Designing a nanobody against a Streptomyces CdiI immunity protein domain-containing protein

Target sequence: MAENVQADPRFRNFFRAYLDLERGYENTGHLRRTLWSFRESYVALIRSGFEQIMSDGDFGIAEYERLTDIEFPDRETLHAYLRDMYDYLFGDAPEQPMPPG

Starting nanobody, numbered sequentially along the chain: QVQLQESGGGLVQAGGSLRLSCAASGNISSIRTMGWYRQAPGKEREFVAGIFREFTYYADSVKGRFTISRDNAKNTVYLQMNSLKPEDTAVYYCAAYQRYSTPKYWGQGTQVTVSS

This is the structural model for those sequences.
């Protein structure tokens, strides 16, 4: 099913709720545990949205700043952070990544 | 320490194909992402293609013409360049990085020249 998950309000709200200026820099290290506590369908939606970004998404720095109030210097830096976040949430990375200082 | 060695550059006619290779050595277990950048004379270095886990991604200017792939057994990343155009002429650099952090590890570059 080819859907634009990046536009889904639930996917976008994940960033507003958990990766905004306060939460992104606070970096409590609990986000993976928090995500996995939700229903399986929600976790799958979030995973699918990240995977779309990993495969050449249009998720740019202006859009990210609008959702999170975090300014990234360029698209490559943002997508590197999102790849690290993917590895943390769904892969084997042990620590939640930090946005740029 | 990570060392990157590119190979496969050269001169090719427009419409032709070329395959670049980038062999990684050293402390490669820390690398999360590898990719290719290019720099034409008088221009800034620009992103071309990257590979992260099973995901590949491309600059708009090369989508559908270039394919990045990886051979994990050889710690080597490839860039298959098809339908080459004179504007693809540049020095191509292999890059690798651990996490989101910059600076990247860089190769020395390999020249690609596409003649009309």
């Amino acid at each position: 099913m080819a859907e634009n998950v990046q536009a889904d309000p639930r996917f976008r709200n994940f960033f507003r709720a958990y990766l905004d200026l306060e939460r992104g820099y606070e970096n409590t290290g609990h986000l993976r545990r928090t995500l996995w506590s939700f229903r399986e369908s929600y976790v799958a939606l979030i995973r699918s949205g990240f995977e779309q970004i990993m495969s050449d998404g249009d998720f740019g720095i202006a859009e990210y700043e609008r959702l999170t109030d975090i300014e990234f210097p360029d698209r490559e830096t943002l997508h590197a952070y999102l790849r690290d976040m993917y590895d943390y949430l769904f892969g084997d990375a042990p620590e939640q990544p930090m946005p740029p200082g | 320490q990570v060392q990157l060695q590119e190979s496969g550059g050269g001169l090719v006619q427009a419409g032709g194909s070329l395959r670049l290779s980038c062999a990684a050595s050293g402390n490669i277990s820390s690398i999360r992402t590898m990719g290719w950048y290019r720099q034409a004379p008088g221009k800034e270095r620009e992103f071309v293609a990257g590979i992260f886990r099973e995901f590949t991604y491309y600059a708009d200017s090369v989508k559908g013409r270039f394919t990045i792939s990886r051979d994990n057994a050889k710690n080597t990343v490839y860039l298959q360049m098809n339908s080459l155009k004179p504007e693809d002429t540049a020095v191509y650099y292999c890059a690798a990085y651990q996490r989101y952090s910059t600076p990247k590890y860089w190769g020395q570059g390999t020249q690609v020249t596409v003649s009309s």

Nothing here was measured; every structure and every effect on binding is a computed prediction.

1. The outcome of the binder mutations p.Arg32Gly and p.Tyr97Arg was a predicted gain in binding. In CDR1, Gly32 gave up salt bridges to target Asp87 and Asp92. In CDR3, position 97 traded a hydrogen bond to target Arg83 for a salt bridge to target Glu76 and packing against target Ala80. Positive charge may have been better placed there, though neither mutation was tested alone. This variant became the incumbent.

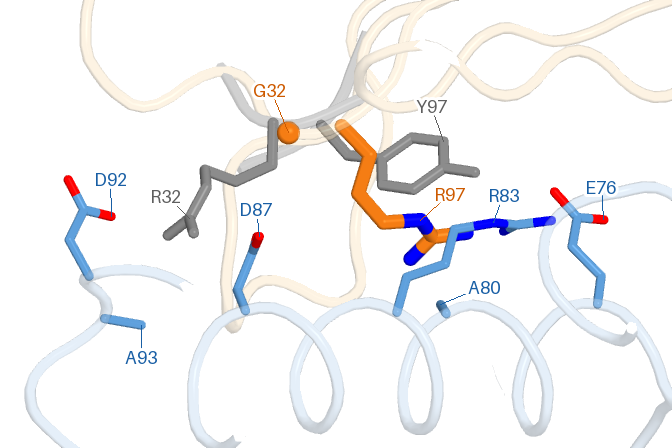
Binder mutations p.Tyr97Arg and p.Arg32Gly, with old side chains gray, new ones orange, and target residues including Glu76, Arg83 and Asp87 blue. Dashes in these pictures mark polar contacts in a single prediction; the discussion ignores those that don't recur across predictions.

2. Following p.Phe52Thr, p.Glu54Ile and p.Thr56Pro in CDR2, predicted binding was greatly enhanced. Phe52 had lain against target Met54, Arg83, Tyr86 and Asp87; threonine kept the Arg83 contact and hydrogen-bonded to Asp87. Glu54 had lacked a stable partner, whereas isoleucine settled against target Tyr86 and Phe90, plausibly suiting those aromatic rings. Position 56 lost only glancing contacts. Nearby, binder Arg53 left target Tyr86 and moved its salt bridge from target Asp87 to Asp92, while binder Tyr37 lost its hydrogen bond to target Glu76. All three mutations were carried forward.

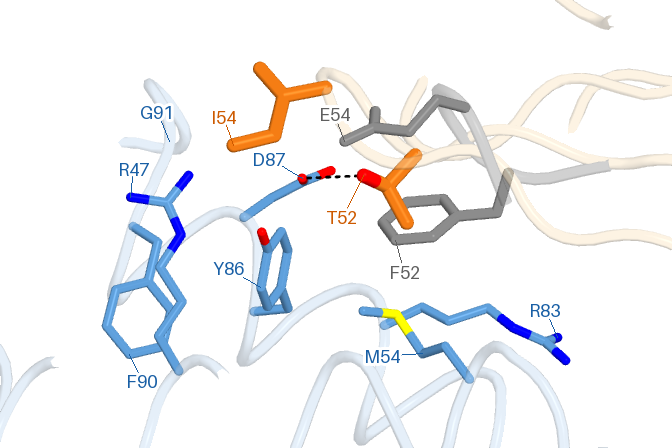
Mutations p.Phe52Thr and p.Glu54Ile beside target Arg83, Tyr86, Asp87 and Phe90.

3. The variant with p.Ile54Pro, p.Arg99Val and p.Tyr100Trp was predicted to bind far worse. In the incumbent, Ile54 covered the target's aromatic patch, Arg99 in CDR3 touched target Asp84 and Ala93, and Tyr100 engaged target Asp84, Glu95 and Pro97. The variant could not be placed reliably, so its contacts were unknown, and it was dropped.

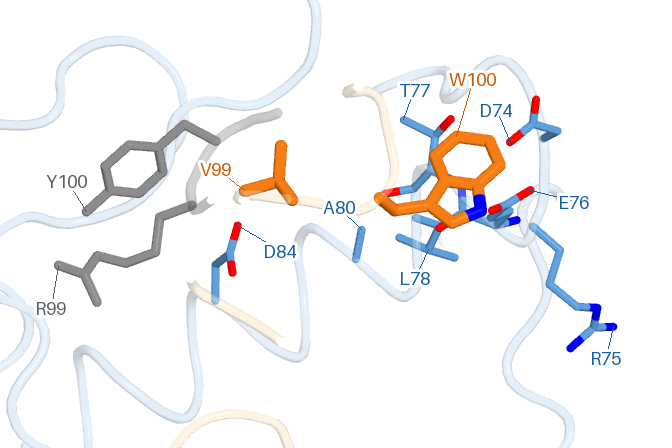
Mutations p.Tyr100Trp and p.Arg99Val overlaid on the earlier pose, with target Glu76, Ala80 and Asp84.

4. Variant p.Arg53Lys, p.Phe55Tyr, p.Arg97Leu led to a large loss of predicted affinity. Binder Arg53 had paired with target Asp92, Phe55 had rested against target Glu51, Met54 and Tyr86, and Arg97 by now formed its salt bridge with target Asp84. Leucine cannot make that bridge, a possible cause, but no dependable structure emerged to check it. The incumbent stayed.

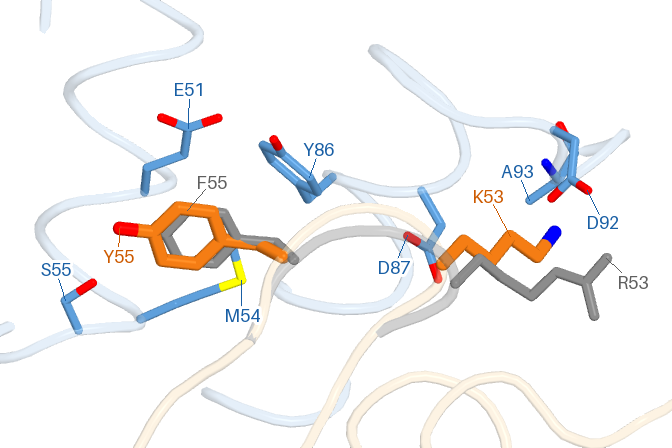
Mutations p.Phe55Tyr and p.Arg53Lys overlaid on the earlier pose, with target Met54, Tyr86 and Asp92.

5. Carrying p.Thr33Ile and p.Ile54Phe, the binder was expected to bind far worse than the incumbent. Thr33 in CDR1 had leaned on target Arg83, and Ile54 on target Tyr86 and Phe90. Both replacements were bulkier and might have crowded the interface, although the rejected variant's position was too uncertain to tell.

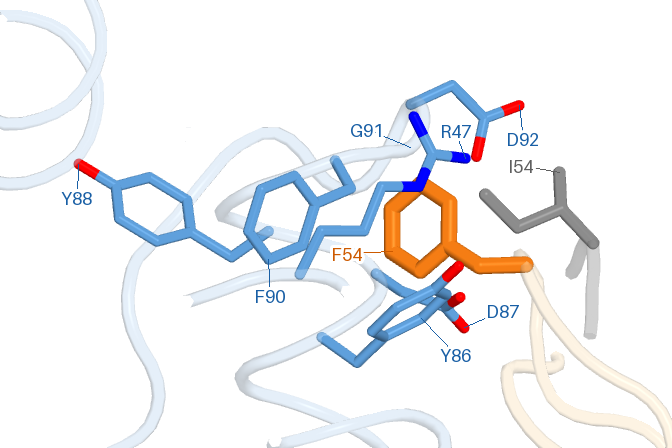
Mutation p.Ile54Phe overlaid on the earlier pose, with target Tyr86 and Phe90.

6. The outcome of p.Thr33Ser, p.Arg97Ser and p.Arg99Lys was a large predicted loss of binding. Thr33 had touched target Arg83, while both binder arginines met target Asp84. Serine at 97 lacked the length and charge for a salt bridge, which perhaps mattered, but no trustworthy complex was obtained. None of the mutations was kept.

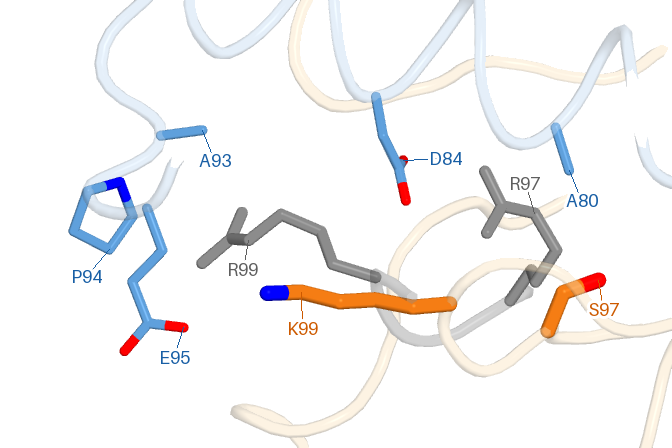
Mutations p.Arg99Lys and p.Arg97Ser with target Ala80, Asp84 and Ala93.

7. Following p.Phe55His, p.Tyr57Arg and p.Arg97Tyr, modelled binding was sharply reduced. These mutations made the ring facing target Met54 more polar, replaced the tyrosine hydrogen-bonded to target Arg83, and removed a charge paired with target Asp84. Repulsion between binder Arg57 and target Arg83 was conceivable, though the new geometry was unresolved. The incumbent stood.

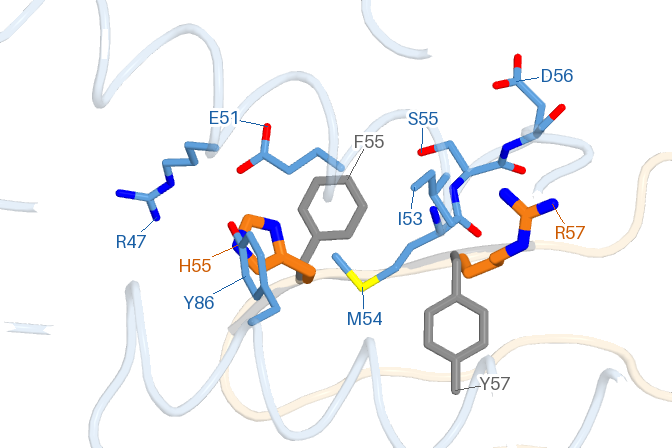
Mutations p.Tyr57Arg and p.Phe55His overlaid on the earlier pose, with target Glu51, Met54 and Tyr86.

8. The variant with p.Tyr57Arg and p.Tyr100Trp was predicted to bind far worse. Binder Tyr57 had held target Arg83, and Tyr100 had hydrogen-bonded to the backbone of target Glu95. Each replacement had appeared in an earlier losing variant, but neither was isolated, and again no reliable placement emerged. Both were discarded.

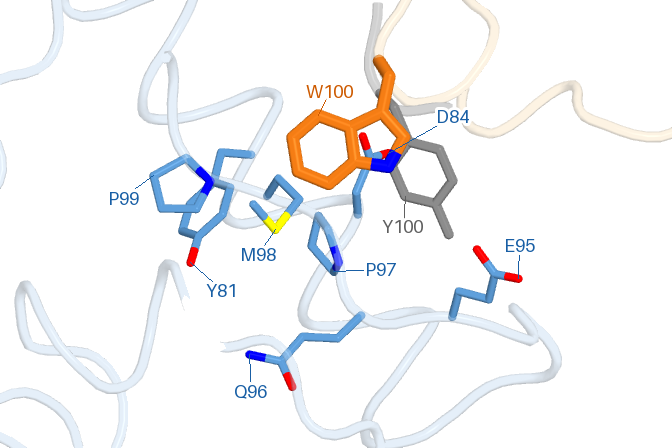
Mutation p.Tyr100Trp overlaid on the earlier pose, with target Asp84, Glu95 and Pro97.

9. Variant p.Thr33Gly, p.Phe55Lys, p.Tyr57Glu gave a steep fall in predicted affinity. Binder Thr33 and Tyr57 had both pressed against target Arg83, and Phe55 against target Met54 and Tyr86. Glycine and flexible charged side chains probably replaced that packing poorly, although their contacts could not be established. The incumbent was retained.

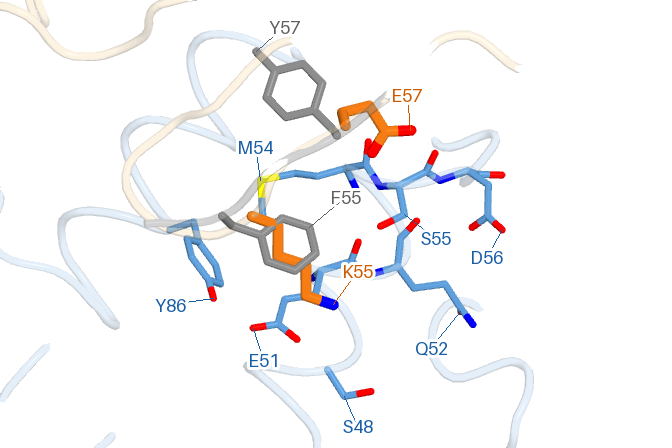
Mutations p.Phe55Lys and p.Tyr57Glu overlaid on the earlier pose, with target Glu51, Met54 and Asp56.

10. Carrying p.Thr52Ser and p.Ile54Leu, the binder was computed to bind far worse than the incumbent. Ser52 kept the hydrogen bond to target Asp87 but lost the packing against target Arg83. Leu54 still met target Tyr86 and Phe90, and also reached Gly91. Threonine's methyl group or isoleucine's shape may have mattered, but such modest contact changes did not explain so large a loss. Neither mutation was kept.

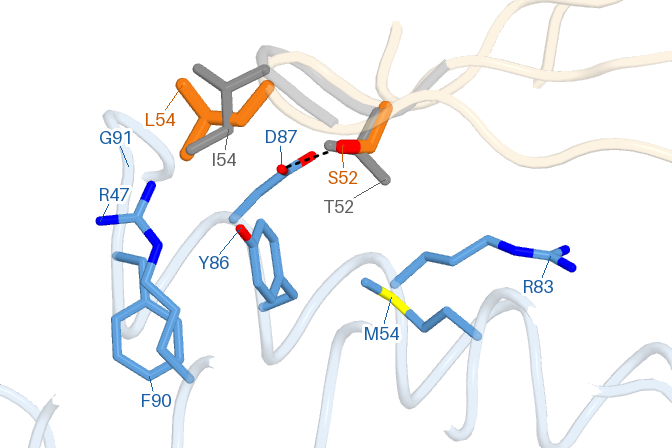
Mutations p.Ile54Leu and p.Thr52Ser beside target Arg83, Tyr86, Asp87 and Phe90.

11. The outcome of p.Thr52Tyr, p.Ile54Val and p.Arg99Asn was a large loss of predicted binding. A bulky ring replaced the threonine beside target Arg83 and Asp87, and smaller residues replaced those touching target Phe90 and Asp84. Without a credible model of the complex, the cause remained open, and the variant was set aside.

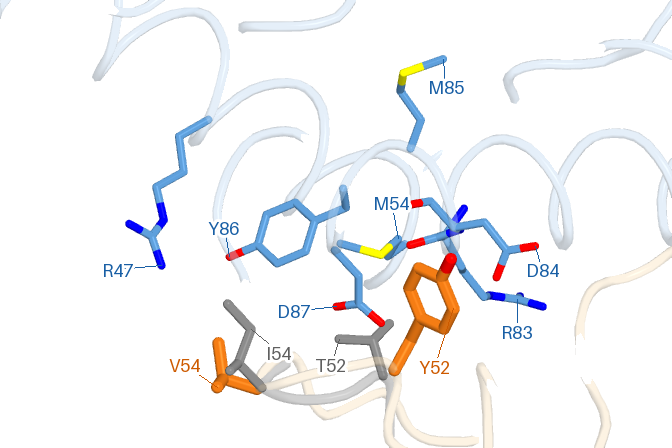
Mutations p.Thr52Tyr and p.Ile54Val overlaid on the earlier pose, with target Arg83, Tyr86 and Asp87.

12. Following p.Ile28Thr, p.Thr33Asp and p.Tyr100Gly, predicted binding was enhanced. Asp33 preserved the packing against target Arg83 and added a salt bridge to it. Gly100 lost tyrosine's side-chain contacts with target Asp84, Glu95 and Pro97, yet its backbone still hydrogen-bonded to Asp84. Position 28 made no lasting contact before or after. Binder Thr102 gained a hydrogen bond to target Thr77, while binder Arg97 now lay near the like charge of target Arg83. The new salt bridge was a plausible contributor, though not isolated. This variant became the incumbent.

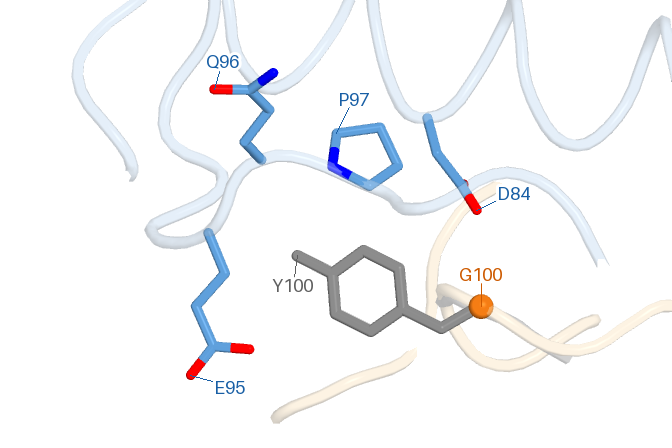
Mutation p.Tyr100Gly beside target Asp84, Glu95, Gln96 and Pro97.

13. The variant with p.Arg53Asp and p.Ile54Val was predicted to bind worse. Asp53 kept its backbone hydrogen bond to target Asp87, but brought a negative charge beside that carboxylate and lost the salt bridge to target Asp92. The shorter Val54 only grazed target Tyr86 and lost Phe90. A new salt bridge from binder Arg99 to target Asp87 apparently did not compensate, and the incumbent stayed.

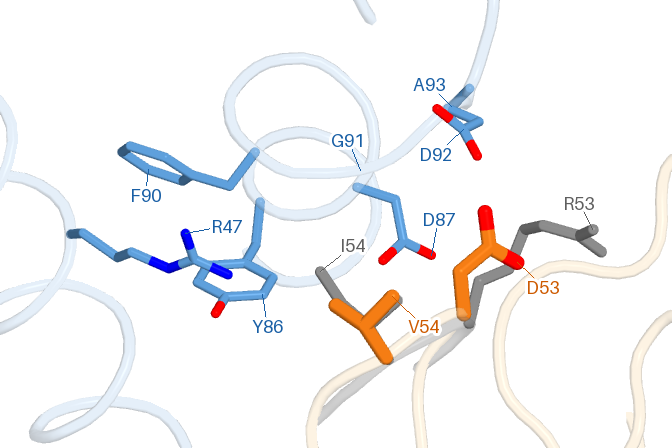
Mutations p.Arg53Asp and p.Ile54Val beside target Tyr86, Asp87, Phe90 and Asp92.

14. Variant p.Thr52Asp, p.Arg53Tyr, p.Tyr57Thr brought a large drop in predicted affinity. The original residues had bonded to target Asp87, Asp92 and Arg83, respectively. Adding an acid and removing a base probably suited the target's aspartates poorly, but no convincing arrangement was found to confirm this. The variant was dropped.

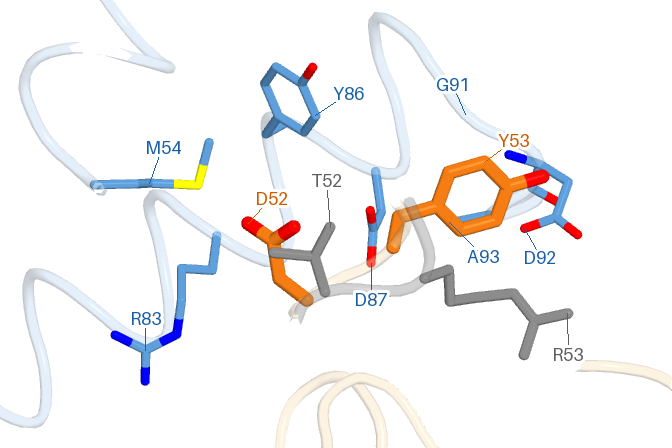
Mutations p.Thr52Asp and p.Arg53Tyr overlaid on the earlier pose, with target Arg83, Asp87 and Asp92.

15. Carrying p.Tyr57Phe, p.Arg99Asn and p.Gly100Thr, the binder was expected to bind far worse than the incumbent. It shifted on the target, and the mutated positions, formerly engaging target Arg83, Asp84 and Ala93, held no stable contacts. Hydrogen bonds from binder Arg97 and Thr102 to target Ala80 and Thr77 also vanished. Losing the Tyr57 hydroxyl, the Arg99 packing or the Gly100 flexibility could each have contributed. Nothing was carried forward.

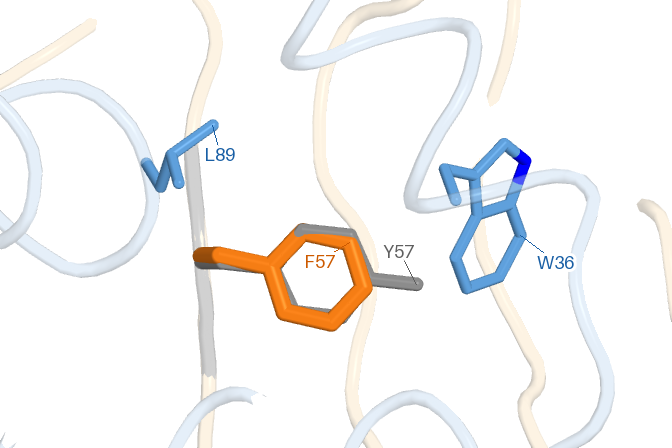
Mutation p.Tyr57Phe with target Trp36 and Leu89, the old binder overlaid on the new pose.

16. The outcome of p.Asp33Ser and p.Arg97Lys was a large predicted loss of binding. Serine removed the charge paired with target Arg83. Lysine stayed positive but may not have matched arginine's ability to engage both target Asp84 and the backbone of target Ala80. The new contacts could not be modelled reliably, and the incumbent stood.

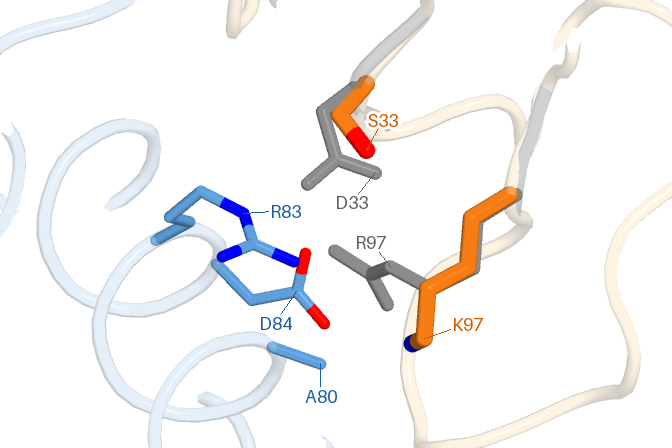
Mutations p.Arg97Lys and p.Asp33Ser overlaid on the earlier pose, with target Ala80, Arg83 and Asp84.

17. Following p.Arg53Tyr, p.Arg99Asn and p.Gly100Leu, computed binding was greatly reduced. Binder Arg53 had met target Asp87 and Asp92, while Arg99 and Gly100 met target Asp84. Withdrawing positive charge from this acidic surface was a possible cause, though the variant's placement remained uncertain. It was discarded.

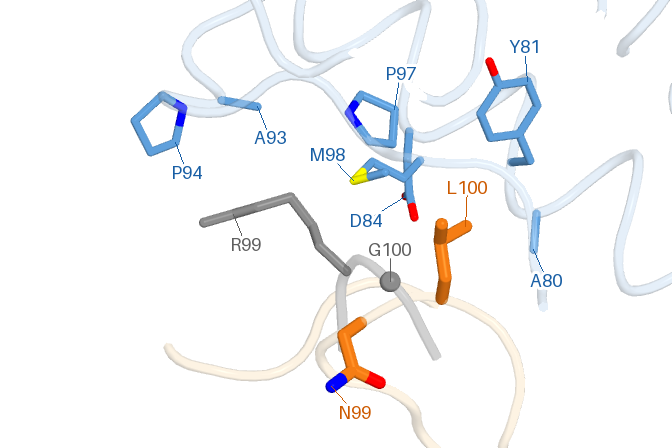
Mutations p.Gly100Leu and p.Arg99Asn with target Asp84, Ala93 and Pro97.

18. The variant with p.Ile54Asn and p.Tyr57Met was predicted to bind worse. Where isoleucine had nestled against target Tyr86 and Phe90, polar Asn54 merely brushed target Tyr86, Asp87 and Gly91. Met57 lay against target Arg83 and Met54 but lost tyrosine's hydrogen bond to Arg83. Either loss might have explained the result, and neither mutation was kept.

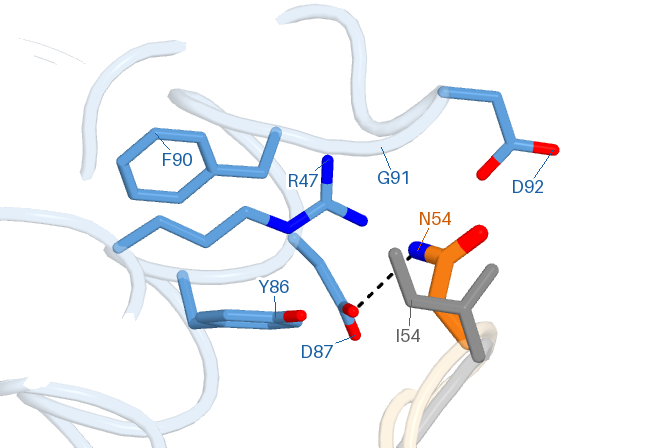
Mutation p.Ile54Asn beside target Tyr86, Asp87, Phe90 and Gly91.

The best design was variant 12, which combined the mutations of variants 1, 2 and 12 and was predicted to bind far better than the starting nanobody.

Final sequence: QVQLQESGGGLVQAGGSLRLSCAASGNTSSIGDMGWYRQAPGKEREFVAGITRIFPYYADSVKGRFTISRDNAKNTVYLQMNSLKPEDTAVYYCAARQRGSTPKYWGQGTQVTVSS

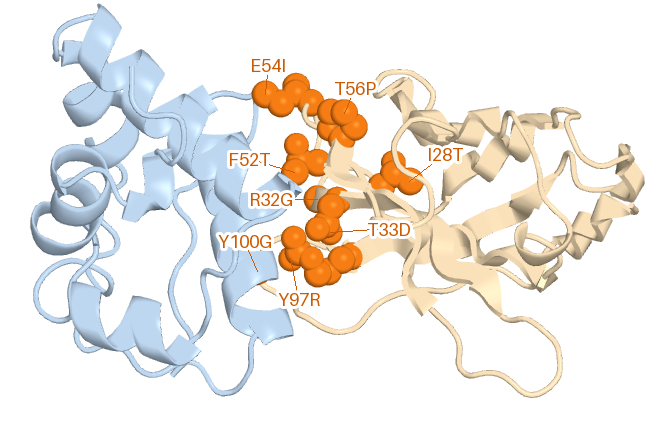
The whole final complex, with the target pale blue, the binder pale orange, and side chains that differ from the start as orange spheres.

The predictions favored a binder built around the target helix bearing Arg83, Asp84, Tyr86 and Asp87. Target Arg83 was best served by an acid at binder position 33, a hydrogen-bonding tyrosine at 57, and a threonine at 52 that also bonded to target Asp87. Hydrophobic packing came from binder Ile54 against target Tyr86 and Phe90, and binder Phe55 against target Met54 and Tyr86. Binder arginines at 53, 97 and 99 faced target Asp92 and Asp84. Glycine at 100 sufficed for a backbone hydrogen bond, while binder Thr102 and Lys104 engaged target Thr77 and Glu76.

The predictions disfavored variants that replaced those arginines, put acids at 52 or 53, put charges at 55 or 57, or changed the size or shape of Ile54. Because mutations always came in groups, each single-position preference remained an inference.